Student: Which surface of the target does this binder cover?

Tutor: A mostly helical patch of RuvC, the crossover junction endodeoxyribonuclease, here from the Patescibacteria group. Small alanines, serines and threonines lie beside greasier methionine and leucine side chains, with loops at the edges. The binder, a 63-residue minibinder, lays two helices across it. All structures and binding effects here come from a prediction model, not from laboratory measurement.

Student: The target sequence is MFQQMQNKRQPTRSSFAKQKLSGHVQNRSIAIDPGYDRMGAAVFEGSTLIHSECFEPPKGGFAERLRAIHERVAALITEYSPSSLALETLFFSKNQTTAIKVAEARGVIELAAAEASIPVVEYSPQAVKTAVTGSGNADKEGVKKMAMLLLKLPEKKRLDDEYDAIALGVAHTASYKSTPL

The starting binder is DPDRDREEVRFLARALLRWEEALEETPDGKDGKPIRRVYNNVRRRLLRAIRRFFRDRRRRRRQ

Co-folded model of the target and the binder:
Amino acid sequence: MFQQMQNKRQPTRSSFAKQKLSGHVQNRSIAIDPGYDRMGAAVFEGSTLIHSECFEPPKGGFAERLRAIHERVAALITEYSPSSLALETLFFSKNQTTAIKVAEARGVIELAAAEASIPVVEYSPQAVKTAVTGSGNADKEGVKKMAMLLLKLPEKKRLDDEYDAIALGVAHTASYKSTPL
Amino acid sequence: DPDRDREEVRFLARALLRWEEALEETPDGKDGKPIRRVYNNVRRRLLRAIRRFFRDRRRRRRQ
């Protein structure tokens, strides 16, 4: 038995109300730098960084670390309601054990995005470096410096994983439009 | 491939707009110089990508 069939009008007078109709904030995105030992995360509203962190899963077995990673990403999605999630493209190296662990961490991150019905968009390391420094072969210090200047970040102690997620978010906000037009 | 070229142009143009905003918000000085350098580098890459797009599109039309 359907209840309230009345007035399902979009609240078109306010962009915030319109953006919340889908359960997601349309100009908000989350960028994740996956890792087994640490996970960087950065949340953007438009081109403005509104949150960043380096999450260290609790000590424990591999399955417990994967659960903690999934739970943290799901919590961030719940708190910030992003409309998209960015990951860096995974390239396999000769160290298959490390690549497998990173791929499994990525899997639980993608699961959290799928459970929230938000798209996952991937970026090459070269695309990230180009967006942040103008050079596809910049080093990590160059990327970090330019991200701090671009976003006017205060000097704080941050782990590299956090800066990596911030840089990924810069590339994503520069290139991704969650519009439909 | 003109379609890949078009996507690269789109990406670089949006990146350039972001760096242009940073230039406008950062007066000349120590921090303005590295920001201007990135802006110029992205602009240079954008111009090359635009030239490549039209060159590749012209070749496709002749075929």

Each trial makes swaps in the parent, the best design so far. Does binding survive the first pair, E25D and I35D, intact?

Tutor: No, it is predicted to weaken greatly, and the parent stays. Glu25, on the binder's first helix, forms a salt bridge with target Lys152, while Ile35, on the second, rests against target Leu149. The variant cannot be placed with confidence, so its contacts are unknown. Aspartate may be too short for the bridge, and it puts a charge beside a greasy leucine. Either swap could be responsible.

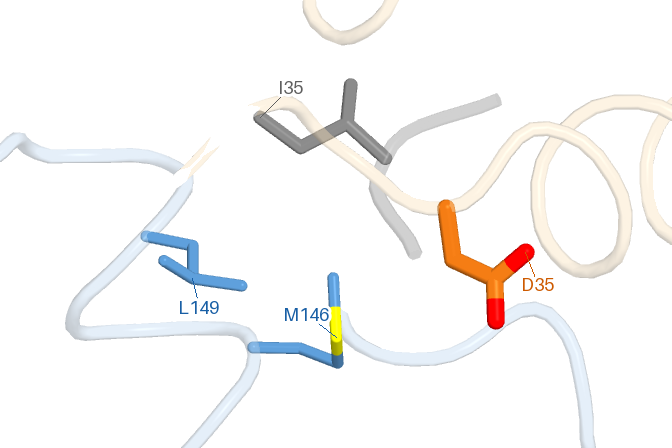
I35D near target Met146 and Leu149, with the variant laid onto the parent's pose and, as in all close-ups, the old side chain gray, the new one orange and target residues blue. Dashes in these pictures mark polar contacts in a single prediction; only those that persist from model to model count as bonds in the text.

Student: True or false: with L12M, P34L and R45E, the binder no longer binds as well as the parent.

Tutor: True, it is predicted to bind less well, so we drop all three. In the parent, Pro34 on the second helix sits against target Met146 and Leu149. Binder Leu12 grazes target Thr130, and binder Arg45 brushes Thr130, Gly134 and Gly136. No reliable pose emerges for the variant. Losing the compact proline ring or reversing the charge at position 45 might matter, but this trial cannot separate them.

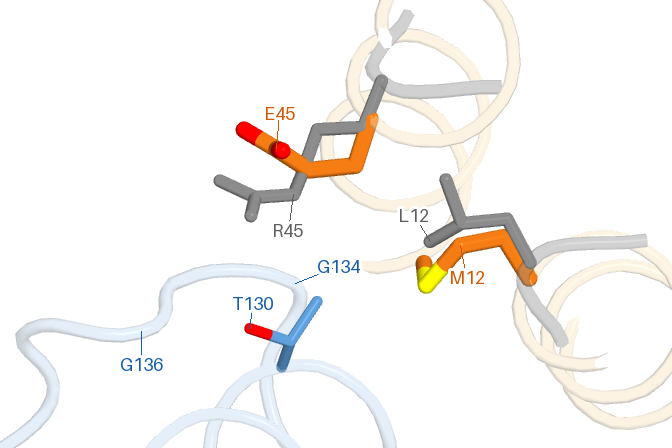
R45E and L12M, with target Thr130, Gly134 and Gly136.

Student: Gain, loss or no change from D31M with P34L?

Tutor: A predicted loss, and the parent stands. Binder Asp31 leans on target Leu149, as Pro34 does, and the variant's placement is too uncertain to read. Greasier side chains might seem to suit a leucine, but aspartate and proline both favor the start of a helix and may shape this corner. Both variants containing P34L fare worse, though neither tests it alone.

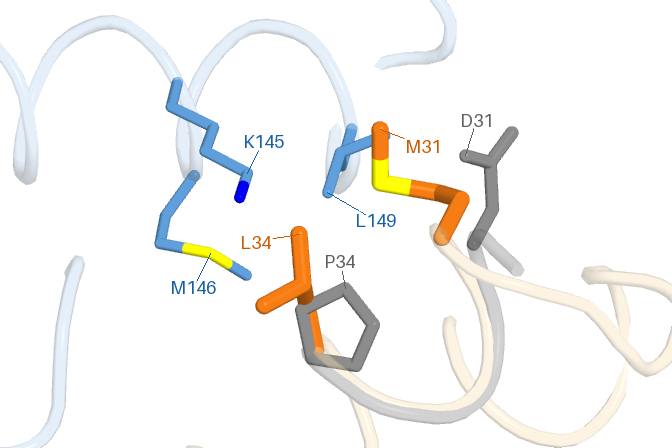
P34L and D31M laid onto the parent's pose, near target Lys145, Met146 and Leu149.

Student: Would the A13L variant hurt the binder's grip on the target?

Tutor: Yes, it is expected to weaken binding, so it is set aside. Ala13, in the binder's first helix, has no lasting contact with the target, and the leucine variant has no dependable pose. Contacts don't explain this one. Perhaps the extra bulk disturbs the binder's own packing.

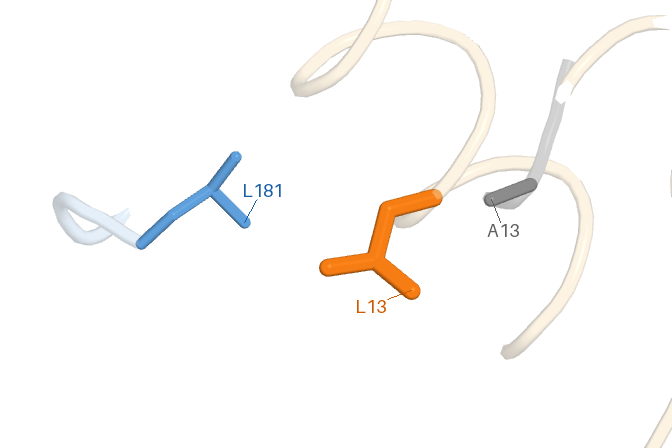
A13L, with target Leu181.

Student: How would you characterise the binding outcome of R14N?

Tutor: Essentially unchanged binding, by prediction. Arg14, on the binder's first helix, lies along target Ala174, Ser175 and Lys177. The shorter asparagine keeps only Ala174 of these, but hydrogen bonds to its backbone. Meanwhile binder Phe11 picks up target Ala171 and Ala174, and binder Arg18 bonds to the backbone of target Val170. The gains and losses seem to cancel, and the parent is retained.

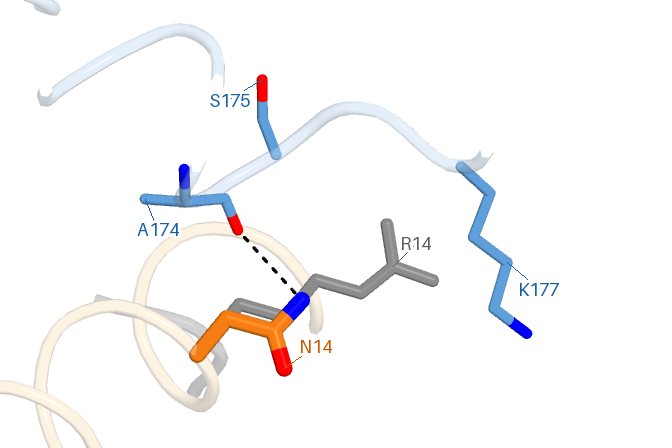
R14N, with target Ala174, Ser175 and Lys177.

Student: Does binding come through V42L intact?

Tutor: Yes, and it is predicted to improve greatly. Val42, on the binder's second helix, only just reaches target Thr130 and Gly134, whereas leucine settles against both. Glycine has no side chain, so the likely explanation is that leucine's extra reach fills space that valine leaves open. Leucine also suits a helix better. The V42L design becomes the parent.

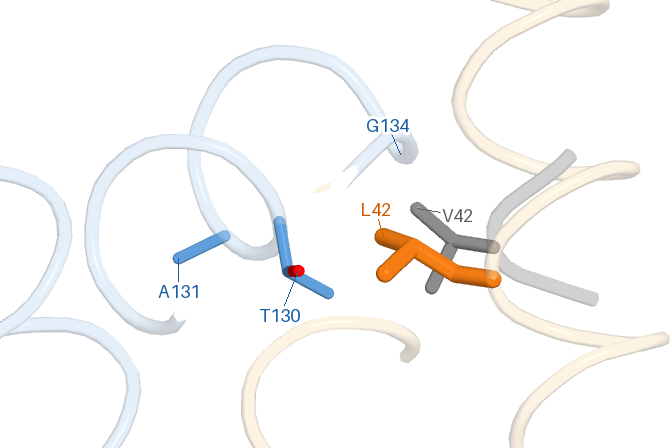
V42L, with target Thr130, Ala131 and Gly134.

Student: True or false: with E8V, R14N and N41R, the binder falls short of that parent.

Tutor: False; the model has it binding better now, and all three swaps carry forward. Binder Asn41, on the second helix, rests on target Gly134. Arginine keeps that contact and adds a hydrogen bond to the backbone of target Thr133. At binder position 14, arginine's contacts with Ala174 and Ser175, including a bond to the Ser175 backbone, give way to asparagine's bond to the Ala174 backbone. Position 8 makes no regular target contact with either residue.

Student: So N41R earns the credit?

Tutor: It is a plausible candidate, since R14N alone made little difference in the earlier parent. But it is never separated from E8V, so the credit belongs to the group.

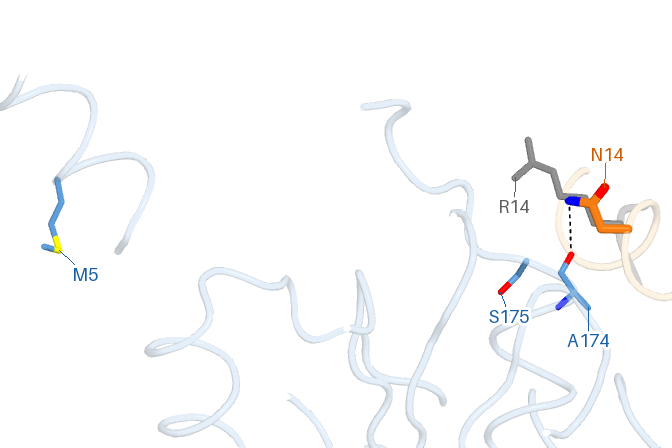
R14N, with target Met5, Ala174 and Ser175.

Student: Is F11V a gain, a loss or no change?

Tutor: A large predicted loss, so Phe11 stays. Its ring extends from the binder's first helix over target Ala127, Ala131 and Ser175. Valine merely skims Ser175, and binder Leu42 also loses its contact with target Thr130. Such small target residues probably need a large partner to cover them, and removing it seems to unsettle the other helix too.

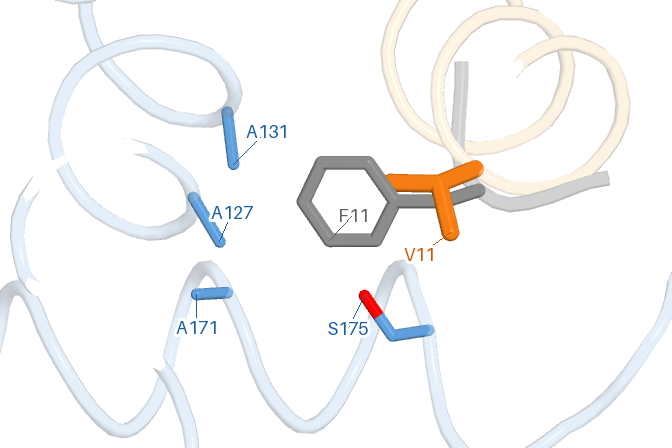
F11V, with target Ala127, Ala131, Ala171 and Ser175.

Student: Would R6E hurt the grip?

Tutor: No, binding should hold about steady, according to the model. Position 6, early in the binder's first helix, has no persistent target contact as arginine or glutamate, which may be why reversing its charge is tolerated. Elsewhere, binder Arg45 gains a hydrogen bond to the backbone of target Gly134, without evident benefit. The parent is unchanged.

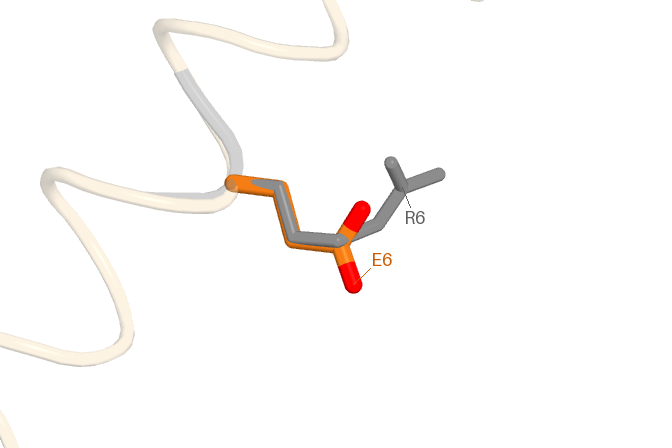
R6E with the old binder laid onto the new pose, and no target residue close enough to draw.

Student: Characterise the outcome of F11S, W19N and V38Q together.

Tutor: Severely impaired binding is predicted, and none is kept. Besides Phe11, this removes binder Trp19, which lies against target Val132, Met146 and Leu150 while hydrogen bonding to the Ala131 backbone. It also removes binder Val38, which touches target Thr133 and Met146. The model finds no convincing pose. Polar replacements probably cover this largely nonpolar surface poorly, though the damage cannot be divided among them.

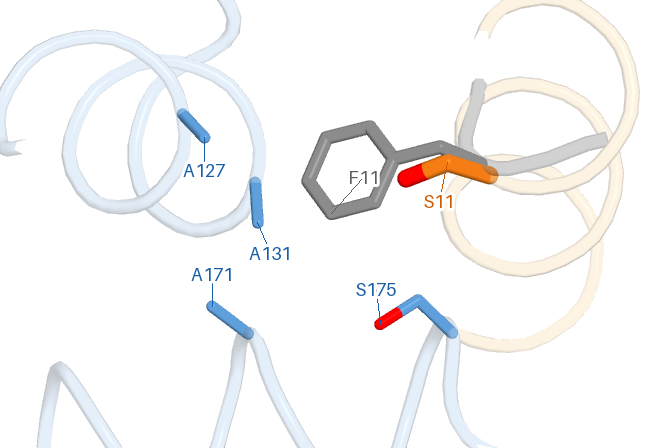
F11S laid onto the parent's pose, near target Ala127, Ala131, Ala171 and Ser175.

Student: Does binding survive F11L, R18Y and W19R?

Tutor: No, it weakens sharply in the prediction, and we keep the parent. Binder Arg18 normally lies against target Ser47 and Leu150, next to Trp19 on the first helix. Without a trustworthy pose, I can only reason from chemistry. Leucine is greasy but lacks the broad face of Phe11, and arginine brings a charge to the hydrophobic spot that Trp19 fills. Tyrosine's own effect is unknown.

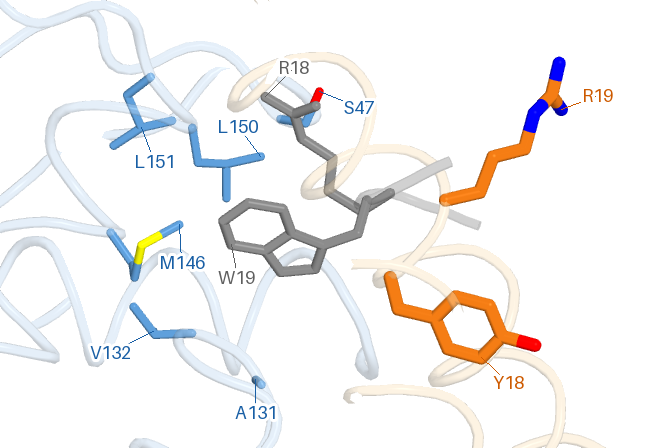
W19R and R18Y laid onto the parent's pose, near target Ser47, Ala131, Val132, Met146, Leu150 and Leu151.

Student: True or false: with F11Q and E21D, the binder no longer matches the parent.

Tutor: True, it is predicted to bind far less well, and both are discarded. Binder Glu21 has no settled contact with the target, while glutamine replaces the ring covering target Ala127, Ala131 and Ser175. The variant's position is unresolved. I suspect F11Q, given the valine result, but aspartate at 21 could also weaken the first helix.

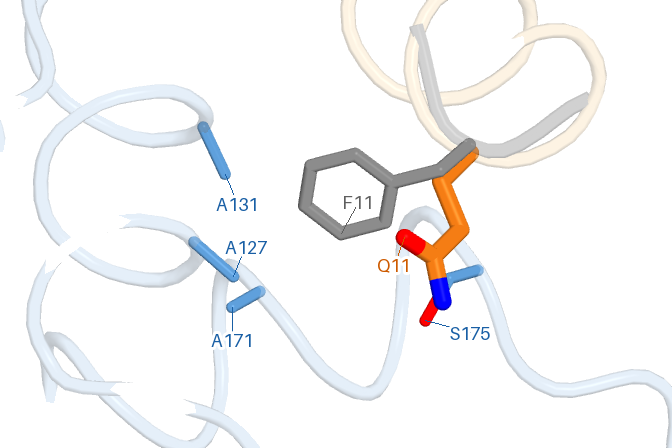
F11Q laid onto the parent's pose, near target Ala127, Ala131, Ala171 and Ser175.

Student: Gain, loss or no change from F11E alone?

Tutor: A heavy computed loss, so the parent remains. The ring's contacts give way to no clear binding arrangement, and this time one swap is responsible. Glutamate offers a charge to alanines that cannot balance it. Since nonpolar valine also fares badly, the broader inference is that this spot needs size and flatness as well as greasiness.

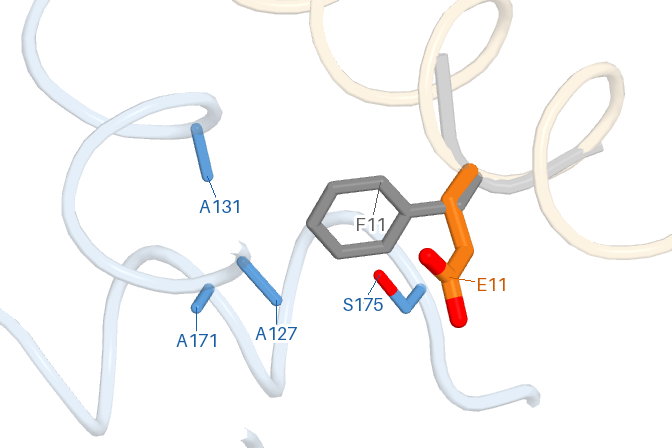
F11E, with target Ala127, Ala131, Ala171 and Ser175.

Student: Would R6E combined with R45K hurt the grip?

Tutor: No, it is predicted to improve it, and this pair enters the parent. Binder position 6 still stays clear of the target. On the second helix, Lys45 rests against target Thr130 just as Arg45 does. Because R6E alone changes little, the gain points to R45K, either itself or in combination. Lysine's slimmer tip might fit more easily, but the contacts show no reason.

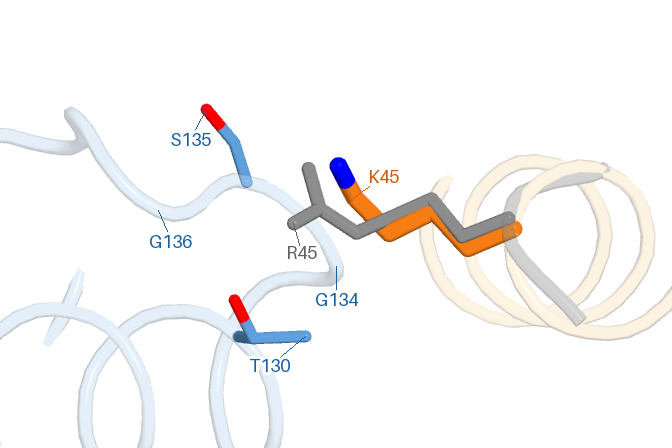
R45K, with target Thr130, Gly134, Ser135 and Gly136.

Student: How do you characterise V9A, A13L and K33R?

Tutor: Strongly impaired binding, as modelled, so none carries forward. Positions 9 and 13 on the binder's first helix and 33 on its second lack steady target contacts both before and after. Yet binder Asp31 loses its hold on target Leu149. That suggests an indirect effect, perhaps through the binder's shape.

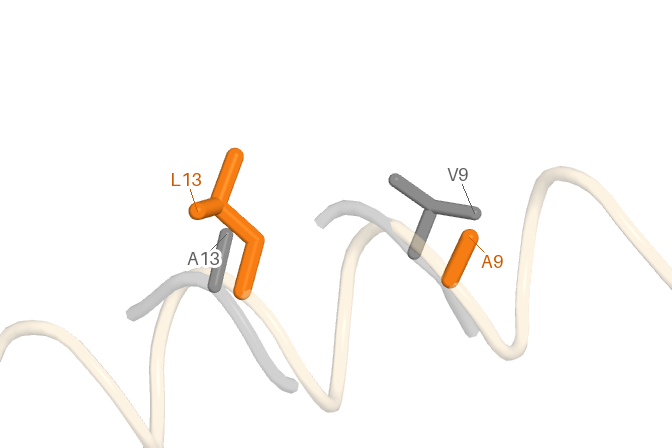
V9A and A13L, with no target residue close enough to draw.

Student: Does binding stay intact with just V9A?

Tutor: No, it is predicted to weaken greatly, and the parent keeps Val9. Neither valine nor alanine engages the target consistently, but the binder's pose shifts. Valine may help brace the binder internally, although the interface contacts cannot establish that. This swap alone could account for the previous trial's loss.

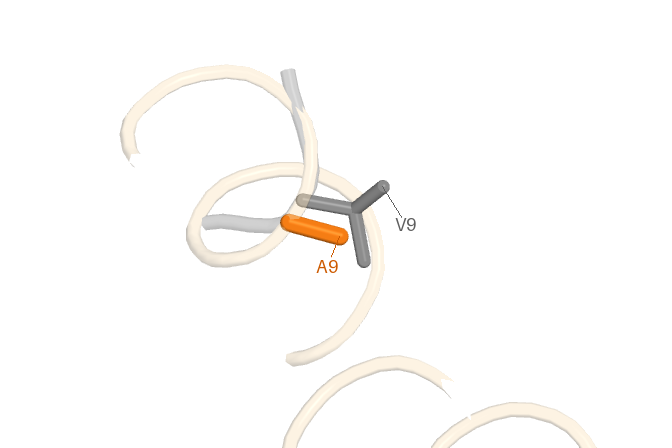
V9A, with no target residue near enough to be shown.

Student: Which design comes out best overall?

Tutor: The one carrying R6E, E8V, R14N, N41R, V42L and R45K. It is predicted to bind far better than the start, with a confidently modelled interface.

Its sequence is DPDRDEEVVRFLANALLRWEEALEETPDGKDGKPIRRVYNRLRRKLLRAIRRFFRDRRRRRRQ

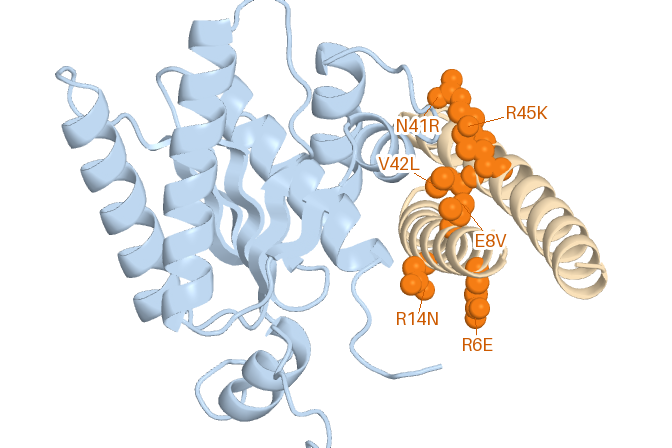
The whole final complex, with the target pale blue, the binder pale orange and side chains that differ from the start as orange spheres.

Student: What does this target want from a binder?

Tutor: The predictions favor a nonpolar center led by aromatic rings on the first helix: Phe11 over target Ala127, Ala131, Ala171 and Ser175, and Trp19 against target Val132, Met146 and Leu150. On the second helix, they favor leucine's reach at 42, against target Thr130 and Gly134, while compact Pro34 and Val38 cover target Met146.

Around that center, the favored design has polar side chains that reach the target's backbone: Asn14 to Ala174, Arg18 to Leu150 and Arg41 to Thr133. Binder Glu25 pairs with target Lys152, Asp31 rests on target Leu149, and Lys45 on target Thr130.

The predictions argue against small or polar residues at binder position 11. Replacing Trp19, Glu25, Pro34, Ile35 or Val38 also looks risky, although those swaps come only in groups. Finally, they favor keeping Val9 and Ala13, since a residue that makes no steady contact with the target is not necessarily free to change.